# Substitutions in a minibinder against a MarR-type protein

The binder covers a patch of an HTH marR-type domain-containing protein from Clostridia, where two strands lie beside helices and loops. The surface offers tyrosine rings, prolines and an accessible strand edge, bordered by arginines and glutamates.

Target sequence: MTQGGNDYTFTTFEASDIMHRAASFCRASNSSHEYGNGESYTATEVHFLKYVVENPGISAIELAHSWNKTRAAATQMLTKLERSGLLYRGRERYNEKKVLYYPTEKGLELHEMHRSYDTENFGKFISYLEQRFTKEQIESAFQILQAYSDYHMQMDEFK

Starting binder sequence: MLREKLKELIEKVLNAPAKLAAFRPNIKSEDGEIEASFIIKLLKDGKLKAWVLPKDKKGEIYVSSIEVDLEKLSIEEIVERIIKELEELLS

Modelled complex:
């Protein structure tokens, strides 16, 4: 018995629709923003940078998989970030064929500016949620969104 | 001067909210100056990870890293370990 009865207030079709609509609004917010260093970056670019900062030594393949991008798209984005001086490209001593990415000092500075901006801006949405939901409900919602990403990453690995 | 800068970098990581810092000095060698970058991160388990990223004359970066336990090594010992790793990459 995986769920007990089917007493959700929504159908599976309605849940799928909610997800597609949320994704549409998320994509629409991927406009460029100036983070105080005189340069502008899209949300996707700064979140790629954040992922490299959190995982120094990541490959284009790993990043593409984590963000549901093609290897070519991830490589193009990482190359752009490297040319902007935000990332290093390097190879490990024992695996010279594998290209890995690392943050620069400028990359760390931009990441901190992004973190500050995102904390303030997305924090307004979190405050909106807190007026309507408990902390536990909000935490569960983001855990479910993470599970969505994990599920699709796992399914891609079997292809 | 490199040792002093690496010590400062480690101290910055231990006191910084982001728990990660980077530094890119020019280092003198017999073949001229070599660009090298150092990245230091405080890991969730309390260990310190350091990456050494020298750039060769062709512009290629070869990376090596060490993980050290802050409970077992002084900052000075960690600096010497980082320098040894750089020297091994350059040899």
């Amino acid at each position: 018995m995986t769920q007990g009865g089917n007493d959700y207030t929504f159908t599976t079709f309605e849940a799928s629709d909610i997800m597609h609509r949320a994704a549409s609004f998320c994509r629409a917010s991927n406009s460029s923003h100036e983070y105080g260093n005189g340069e502008s970056y899209t949300a996707t670019e700064v979140h790629f940078l954040k992922y490299v900062v959190e995982n120094p030594g990541i490959s284009a393949i790993e990043l593409a998989h984590s963000w549901n991008k093609t290897r070519a798209a991830a490589t193009q984005m990482l190359t752009k970030l490297e040319r902007s001086g935000l990332l290093y490209r390097g190879r490990e001593r024992y695996n010279e064929k594998k290209v890995l990415y690392y943050p620069t000092e400028k990359g760390l500075e931009l990441h901190e500016m992004h973190r500050s901006y995102d904390t303030e801006n997305f924090g307004k949405f979190i405050s909106y949620l807190e007026q309507r939901f408990t902390k536990e409900q909000i935490e569960s919602a983001f855990q479910i969104l993470q599970a969505y990403s994990d599920y699709h990453m796992q399914m891609d690995e079997f292809k | 001067m490199l040792r002093e800068k690496l010590k400062e970098l480690i101290e910055k990581v231990l006191n910084a909210p982001a728990k990660l810092a980077a530094f890119r000095p020019n280092i003198k060698s017999e073949d001229g100056e070599i660009e090298a970058s150092f990245i230091i991160k405080l890991l969730k388990d309390g260990k310190l990870k350091a990456w050494v990223l020298p750039k060769d004359k062709k512009g290629e970066i070869y990376v090596s890293s060490i993980e050290v336990d802050l409970e077992k090594l002084s900052i000075e010992e960690i600096v010497e370990r980082i320098i040894k790793e750089l020297e091994e990459l350059l040899s």

The 91-residue minibinder lays its sheet over target Pro56, Tyr88 and Tyr102, and its fourth strand forms backbone hydrogen bonds with target Arg91 and Arg93. All structures and binding effects here come from computation, not measurement. Each design is made from, and compared with, the current lead, which at first is the starting binder.

1. What does Ala18Leu/Phe23Gln/Val63Ile/Glu88Lys do? It is predicted to be damaging. In the lead, binder Val63 rests against target Gly90, Arg91 and Tyr102, and binder Glu88 forms a salt bridge with target Arg93. Lysine could repel that arginine, but the variant cannot be placed reliably, and no single substitution can be blamed.

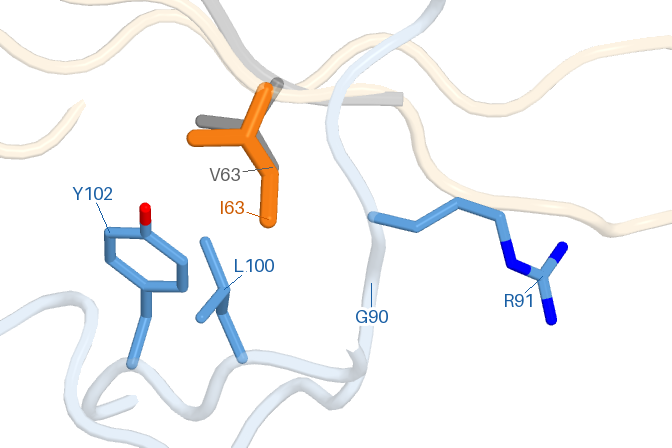
Val63Ile beside target Gly90, Arg91 and Tyr102, with the old side chain gray, the new one orange and target residues blue. Here and below, any dashes link polar atoms that lie close in one sampled model; a bond that most other predictions lack is treated as absent in the text.

2. How does Phe23Asn/Trp51Phe/Leu53Val/Val63Glu fare? The result is a large predicted loss. Binder Trp51 normally covers target Pro56 and Tyr102, while binder Leu53 spans target Tyr88 and Tyr102. Shrinking both and adding a charge at binder position 63 plausibly spoils this nonpolar packing, though there is no dependable model to inspect.

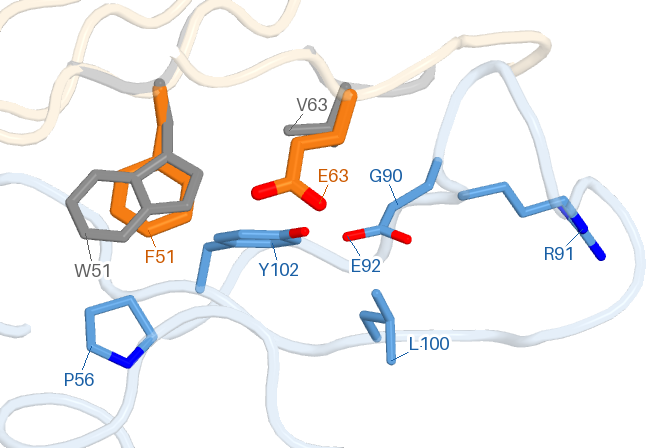
Val63Glu and Trp51Phe, overlaid on the lead's pose, near target Pro56, Arg91 and Tyr102.

3. What follows from Leu20Glu/Ile39Val/Val63Lys/Leu89Asn? This set is predicted to be severely damaging. Binder Leu20, Val63 and Leu89, which meet target Leu108, Tyr102 and Arg93 respectively, all become charged or polar. Such groups are costly to take out of water, which may explain why no clear binding arrangement emerges.

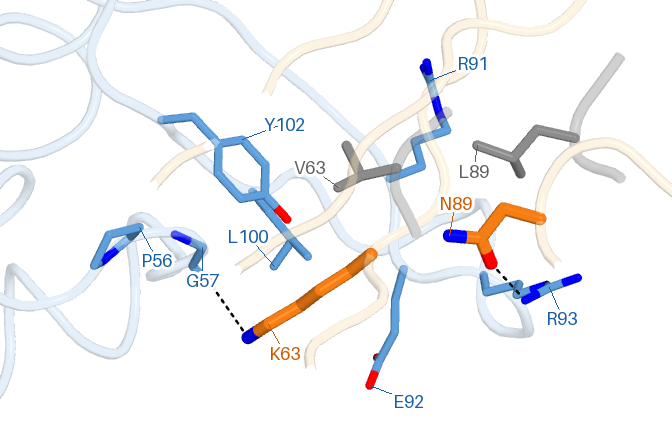
Val63Lys and Leu89Asn with target Arg91, Arg93 and Tyr102.

4. What happens with Trp51Val alone? It brings a large predicted loss. The broad ring that lies against target Pro56 and Tyr102 gives way to a short, branched side chain, and the binder's placement becomes uncertain. Being hydrophobic is apparently not enough here; valine probably lacks the reach.

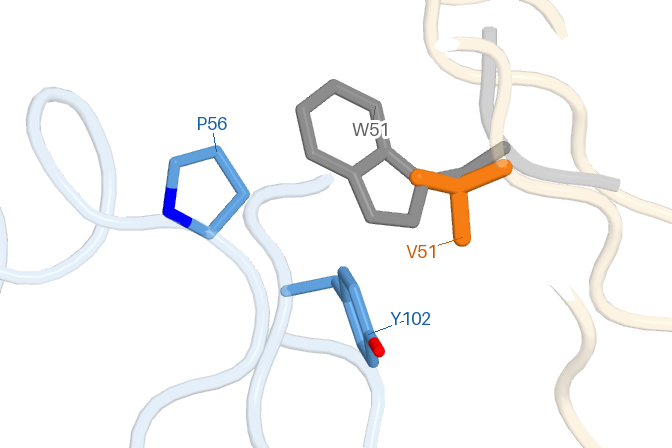
Trp51Val beside target Pro56 and Tyr102.

5. Where does Lys41Arg/Leu53Asp/Val63Ile/Glu88Leu leave the binder? It is predicted to be highly damaging. The salt bridge from binder Glu88 to target Arg93 is no longer possible, and aspartate puts a charge where leucine meets target Tyr88 and Tyr102. Either could matter, but without a trustworthy structure the causes remain entangled.

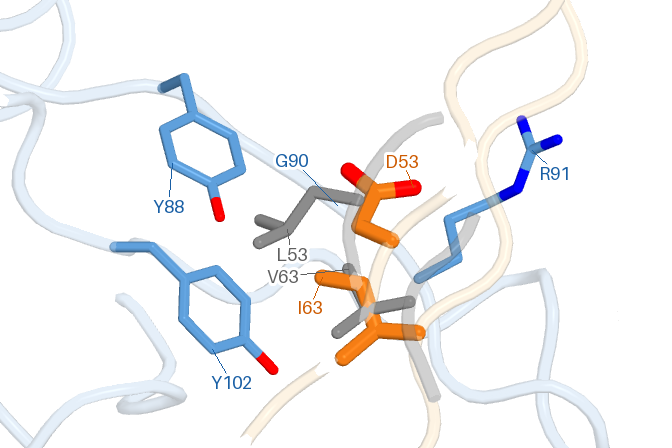
Val63Ile and Leu53Asp with target Tyr88, Gly90, Arg91 and Tyr102.

6. How does Glu33Asp/Trp51His compare? It gives a predicted loss. Binder position 33 has no lasting target contact either way. Histidine still meets target Pro56 and Tyr102, while binder Ile61 loses target Tyr88 and binder Val63 picks up target Glu92. The smaller, more polar ring is the likelier cause, although it is not tested alone.

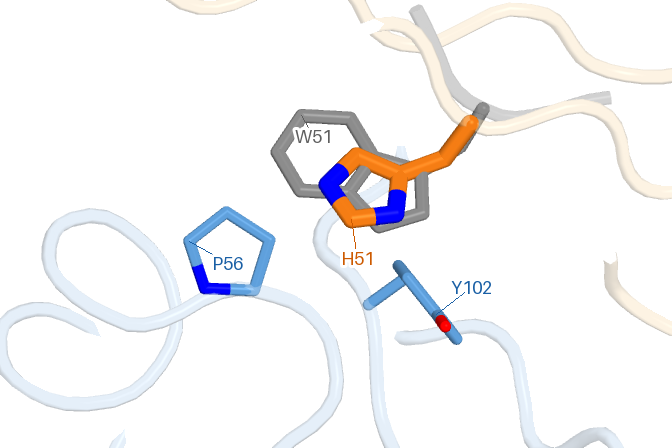
Trp51His next to target Pro56 and Tyr102.

7. What is the effect of Tyr62Trp? It is predicted to be advantageous, and this design becomes the current lead. Tyrosine lies against target Arg91 and Glu96; tryptophan keeps both and also reaches target Glu92 and Arg93. Wider coverage of this loop seems to outweigh the lost packing between binder Leu89 and target Arg93. Even charged residues offer a ring some surface, through their carbon stems and arginine's flat end.

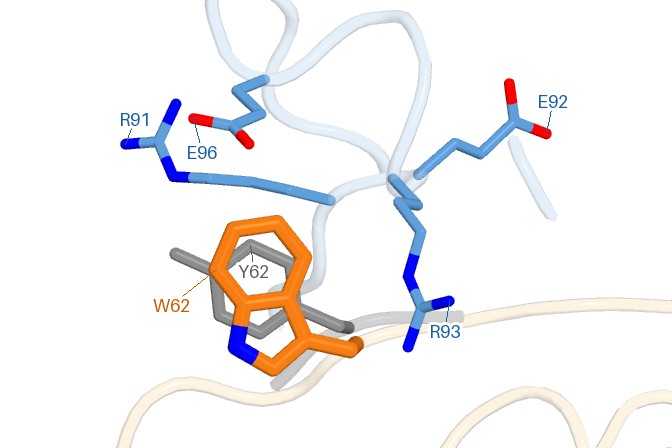
Tyr62Trp with target Arg91, Glu92, Arg93 and Glu96.

8. What comes of Ala22Ile/Phe23Lys? The pair yields a predicted gain, and both join Trp62 in the current lead. Where alanine only grazes the surface, isoleucine settles against target Pro103, Thr104, Glu105 and Leu108. Binder position 23 still just brushes target Glu105, and binder Leu20 loses its packing against target Val53. Better filling at position 22 is a plausible explanation, but the substitutions are not separated.

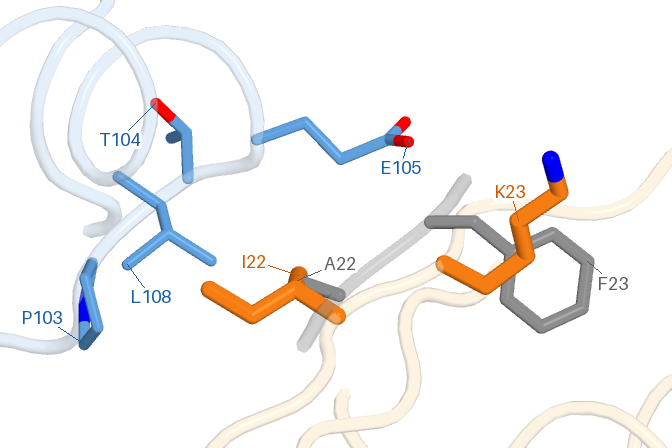
Ala22Ile and Phe23Lys near target Pro103, Thr104, Glu105 and Leu108.

9. How does the binder respond to Ile22Asp/Ile39Leu/Lys41Glu/Glu88Met? The combination is predicted to be damaging. Binder Asp22 makes hydrogen bonds to target Tyr88 and the Glu105 backbone, but gives up target Pro103 and Leu108. Binder Leu39 adds contact with target Pro56, position 41 loses its hydrogen bond to the target Glu54 backbone, and Met88 has no stable partner. New hydrogen bonds evidently do not guarantee a better design.

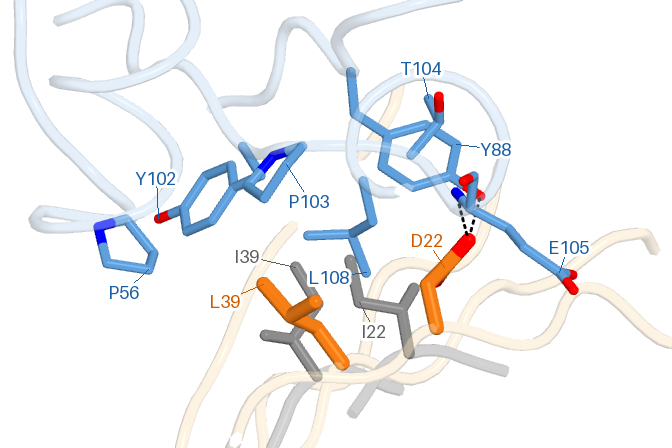
Ile22Asp and Ile39Leu among target Pro56, Tyr88, Tyr102, Pro103 and Glu105.

10. And Ile39Leu by itself? It is predicted to be tolerated, with no real change, so the lead keeps isoleucine. Leucine covers the same target Tyr102 and Pro103. Binder Leu20 gains target Val53, and binder Lys41 trades its bond to target Glu54 for contact with target Pro56. The previous loss therefore probably involves the other substitutions.

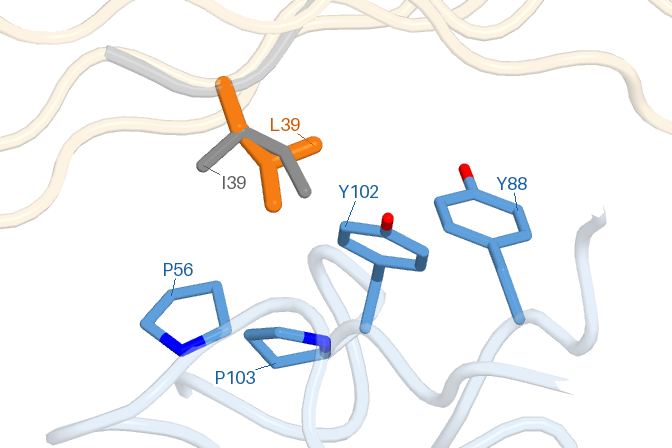
Ile39Leu with target Pro56, Tyr88, Tyr102 and Pro103.

11. What does Trp51Tyr bring? The prediction is essentially unchanged, and tryptophan stays. Tyrosine preserves the contacts with target Pro56 and Tyr102, and binder Lys41 now also leans on that proline. Taken with valine and histidine, this suggests that the position needs a large aromatic ring.

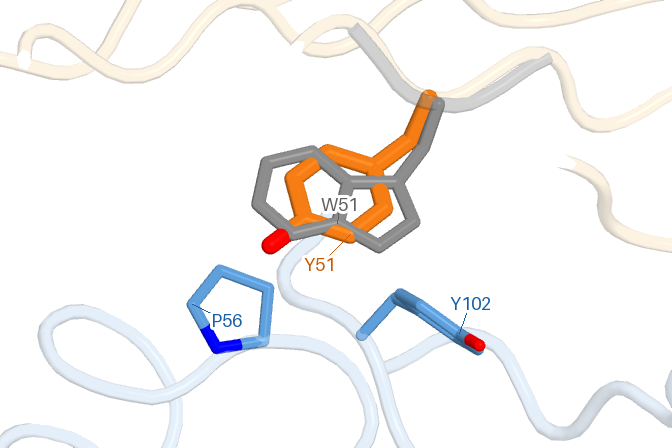
Trp51Tyr beside target Pro56 and Tyr102.

12. How does Leu20Val/Ser37Ala/Leu53Tyr/Leu89Ile turn out? A large loss is predicted. In the lead, binder Ser37 hydrogen-bonds to target Tyr88, and binder Leu53 fits against that ring and target Tyr102. Alanine cannot make the bond, and tyrosine may crowd the leucine's site. Both ideas are tentative, since the modelled complex is unreliable.

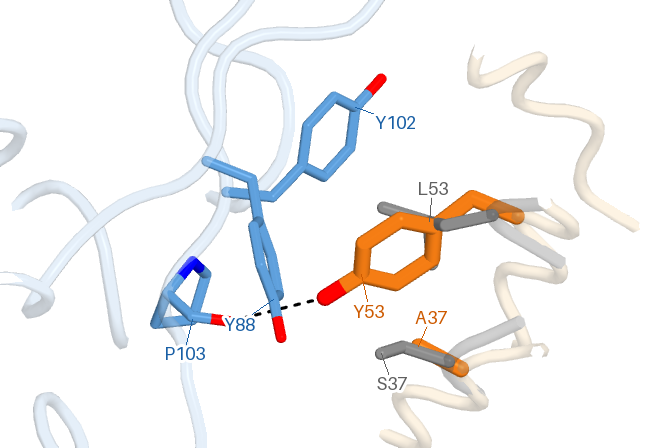
Leu53Tyr and Ser37Ala near target Tyr88, Tyr102 and Pro103.

13. What about Leu53Ile? It is predicted to be strongly damaging. Isoleucine still touches target Tyr88 and Tyr102, but binder Ser37 loses both its hydrogen bond and its packing with target Tyr88. Leucine and isoleucine differ only in where they branch, so shape appears critical: a branch nearer the backbone may disturb how neighboring side chains fit.

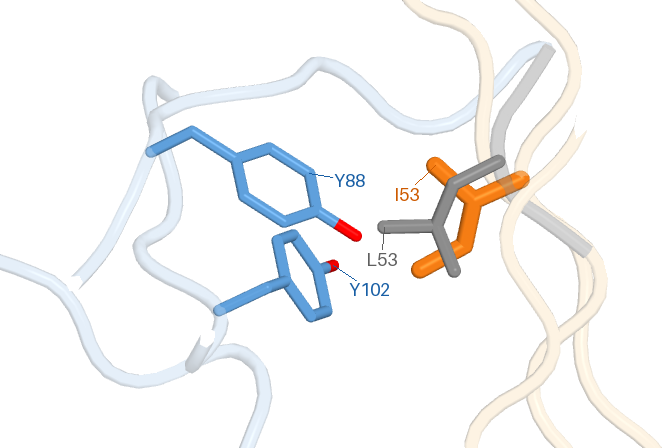
Leu53Ile with target Tyr88 and Tyr102.

14. Where does Ile22Thr/Lys47Arg/Glu71Asn/Lys84Glu land? It is predicted to be tolerated, about level with the current lead, which stays. Threonine retains target Glu105 but lets go of target Pro103, Thr104 and Leu108; the other changed positions make no persistent target contact. The contacts do not explain why the reduced packing costs so little.

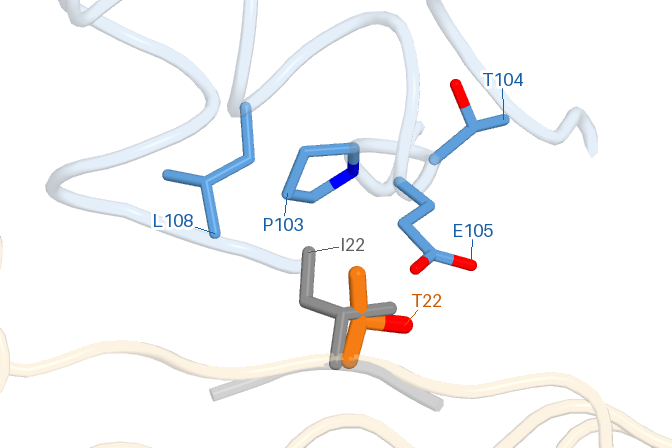
Ile22Thr beside target Pro103, Thr104, Glu105 and Leu108.

15. What results from Leu20Ile/Lys23Arg/Ala36Val/Ser37Ala? This is a predicted gain, and all four enter the current lead. Binder Ile20 rests on target Val53 and Leu108, which leucine only skims. Binder Arg23 remains marginal and Val36 has no regular partner. Binder Ala37 keeps contact with target Tyr88 without the hydrogen bond, and binder Lys41 exchanges its own hydrogen bond for packing against target Glu54 and Pro56. Closer nonpolar fit may be responsible, though no substitution is isolated. The serine's bond is dispensable here, so its loss alone is a doubtful explanation for designs 12 and 13.

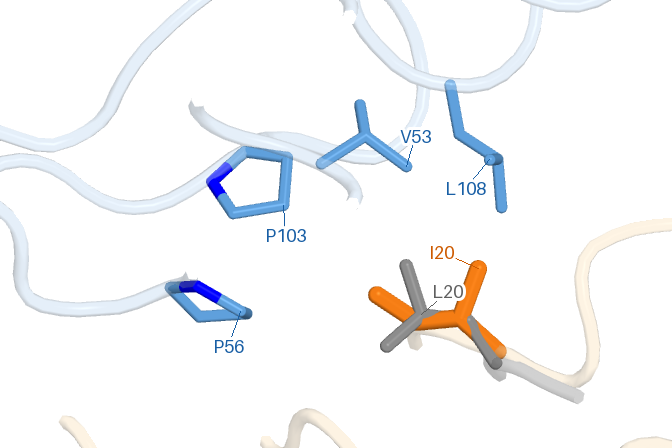
Leu20Ile among target Val53, Pro56, Pro103 and Leu108.

16. How does Ala18Val/Ile39Arg/Glu60Gln/Glu88Arg perform? It is predicted to be very damaging. Arginine replaces the isoleucine lying on target Tyr102 and Pro103, binder position 60 loses the charge that pairs with target Arg91, and position 88 turns positive near target Arg93. Each could be unfavorable, but no convincing complex is available to distinguish them.

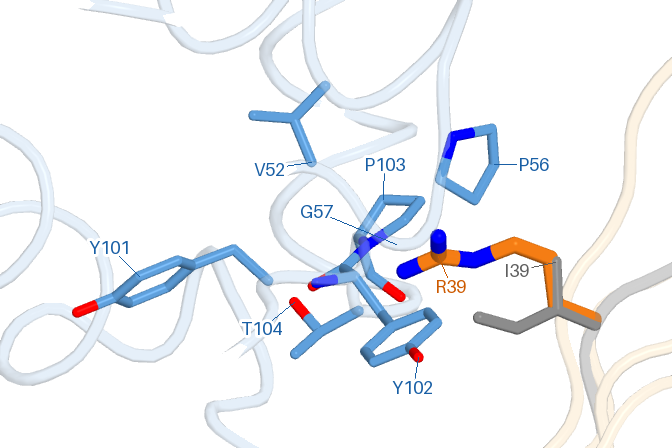
Ile39Arg, overlaid on the lead's pose, near target Pro56, Tyr102 and Pro103.

17. What does Ala21Pro/Ile61Asp do? The answer is a large predicted loss. Binder Asp61 keeps the backbone hydrogen bond with target Arg91 but loses isoleucine's packing against target Tyr88 and Gly90. Binder positions 20 and 21 both lose touch with target Leu108, amid other contact shifts. Lost nonpolar cover could be the cause, as could proline, which lacks the backbone NH used in strand pairing.

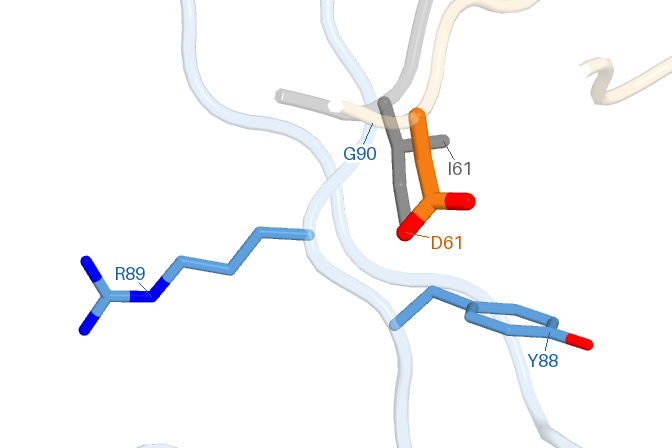
Ile61Asp with target Tyr88, Arg89 and Gly90.

18. How does Pro17Gly/Ile22Thr/Leu42Lys/Lys55Arg compare? It is predicted to be neutral and is not carried forward. Binder Thr22 holds target Glu105 and Leu108 but not Pro103 or Thr104, and the other new residues have no sustained target contact. Binder Arg24 gains target Tyr88, while binder Ile20 and Ile39 lose target Val53 and Pro103 respectively. Threonine again seems acceptable, perhaps because it branches like isoleucine.

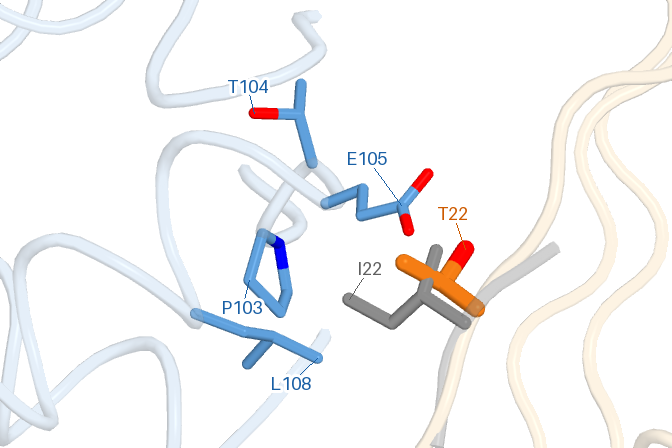
Ile22Thr near target Pro103, Thr104, Glu105 and Leu108.

The best overall is design 15, a large predicted gain over the start with a confidently modelled interface. It carries Leu20Ile/Ala22Ile/Phe23Arg/Ala36Val/Ser37Ala/Tyr62Trp.

Final binder sequence: MLREKLKELIEKVLNAPAKIAIRRPNIKSEDGEIEVAFIIKLLKDGKLKAWVLPKDKKGEIWVSSIEVDLEKLSIEEIVERIIKELEELLS

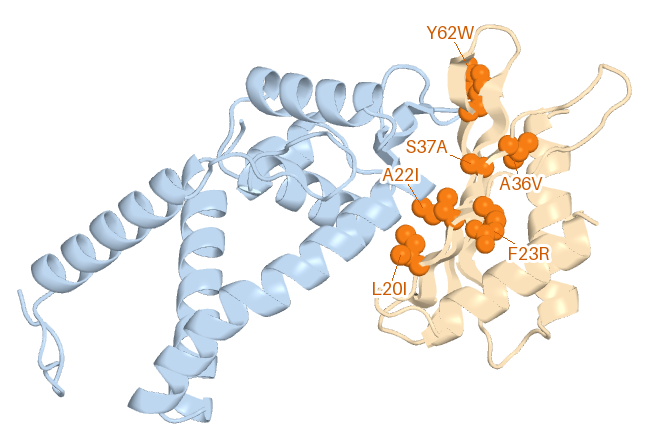
The whole final complex, with the target pale blue, the binder pale orange and side chains that differ from the start as orange spheres.

The predictions favor a closely fitted nonpolar face over target Pro56, Tyr88, Tyr102 and Pro103. On the binder, that means tryptophan or tyrosine at 51, leucine at 53, and isoleucine or leucine at 39, with alanine sufficient at 37. Isoleucines at 20 and 22 extend this face toward target Val53 and Leu108 in the best design, although each arrives with other substitutions and threonine appears tolerated at 22.

Along the target's strand edge, the favored design pairs the backbones of binder Ile61 and Val63 with target Arg91 and spreads binder Trp62 over the adjoining loop. It also keeps binder Glu60 and Glu88 near target Arg91 and Arg93.

The clearest things to avoid, according to the predictions, are a small side chain such as valine at 51 and the altered branching of isoleucine at 53. Designs that put a charge at binder position 39, 53, 61 or 63 all show large predicted losses, though each includes other substitutions, so keeping those positions nonpolar is the better-supported choice.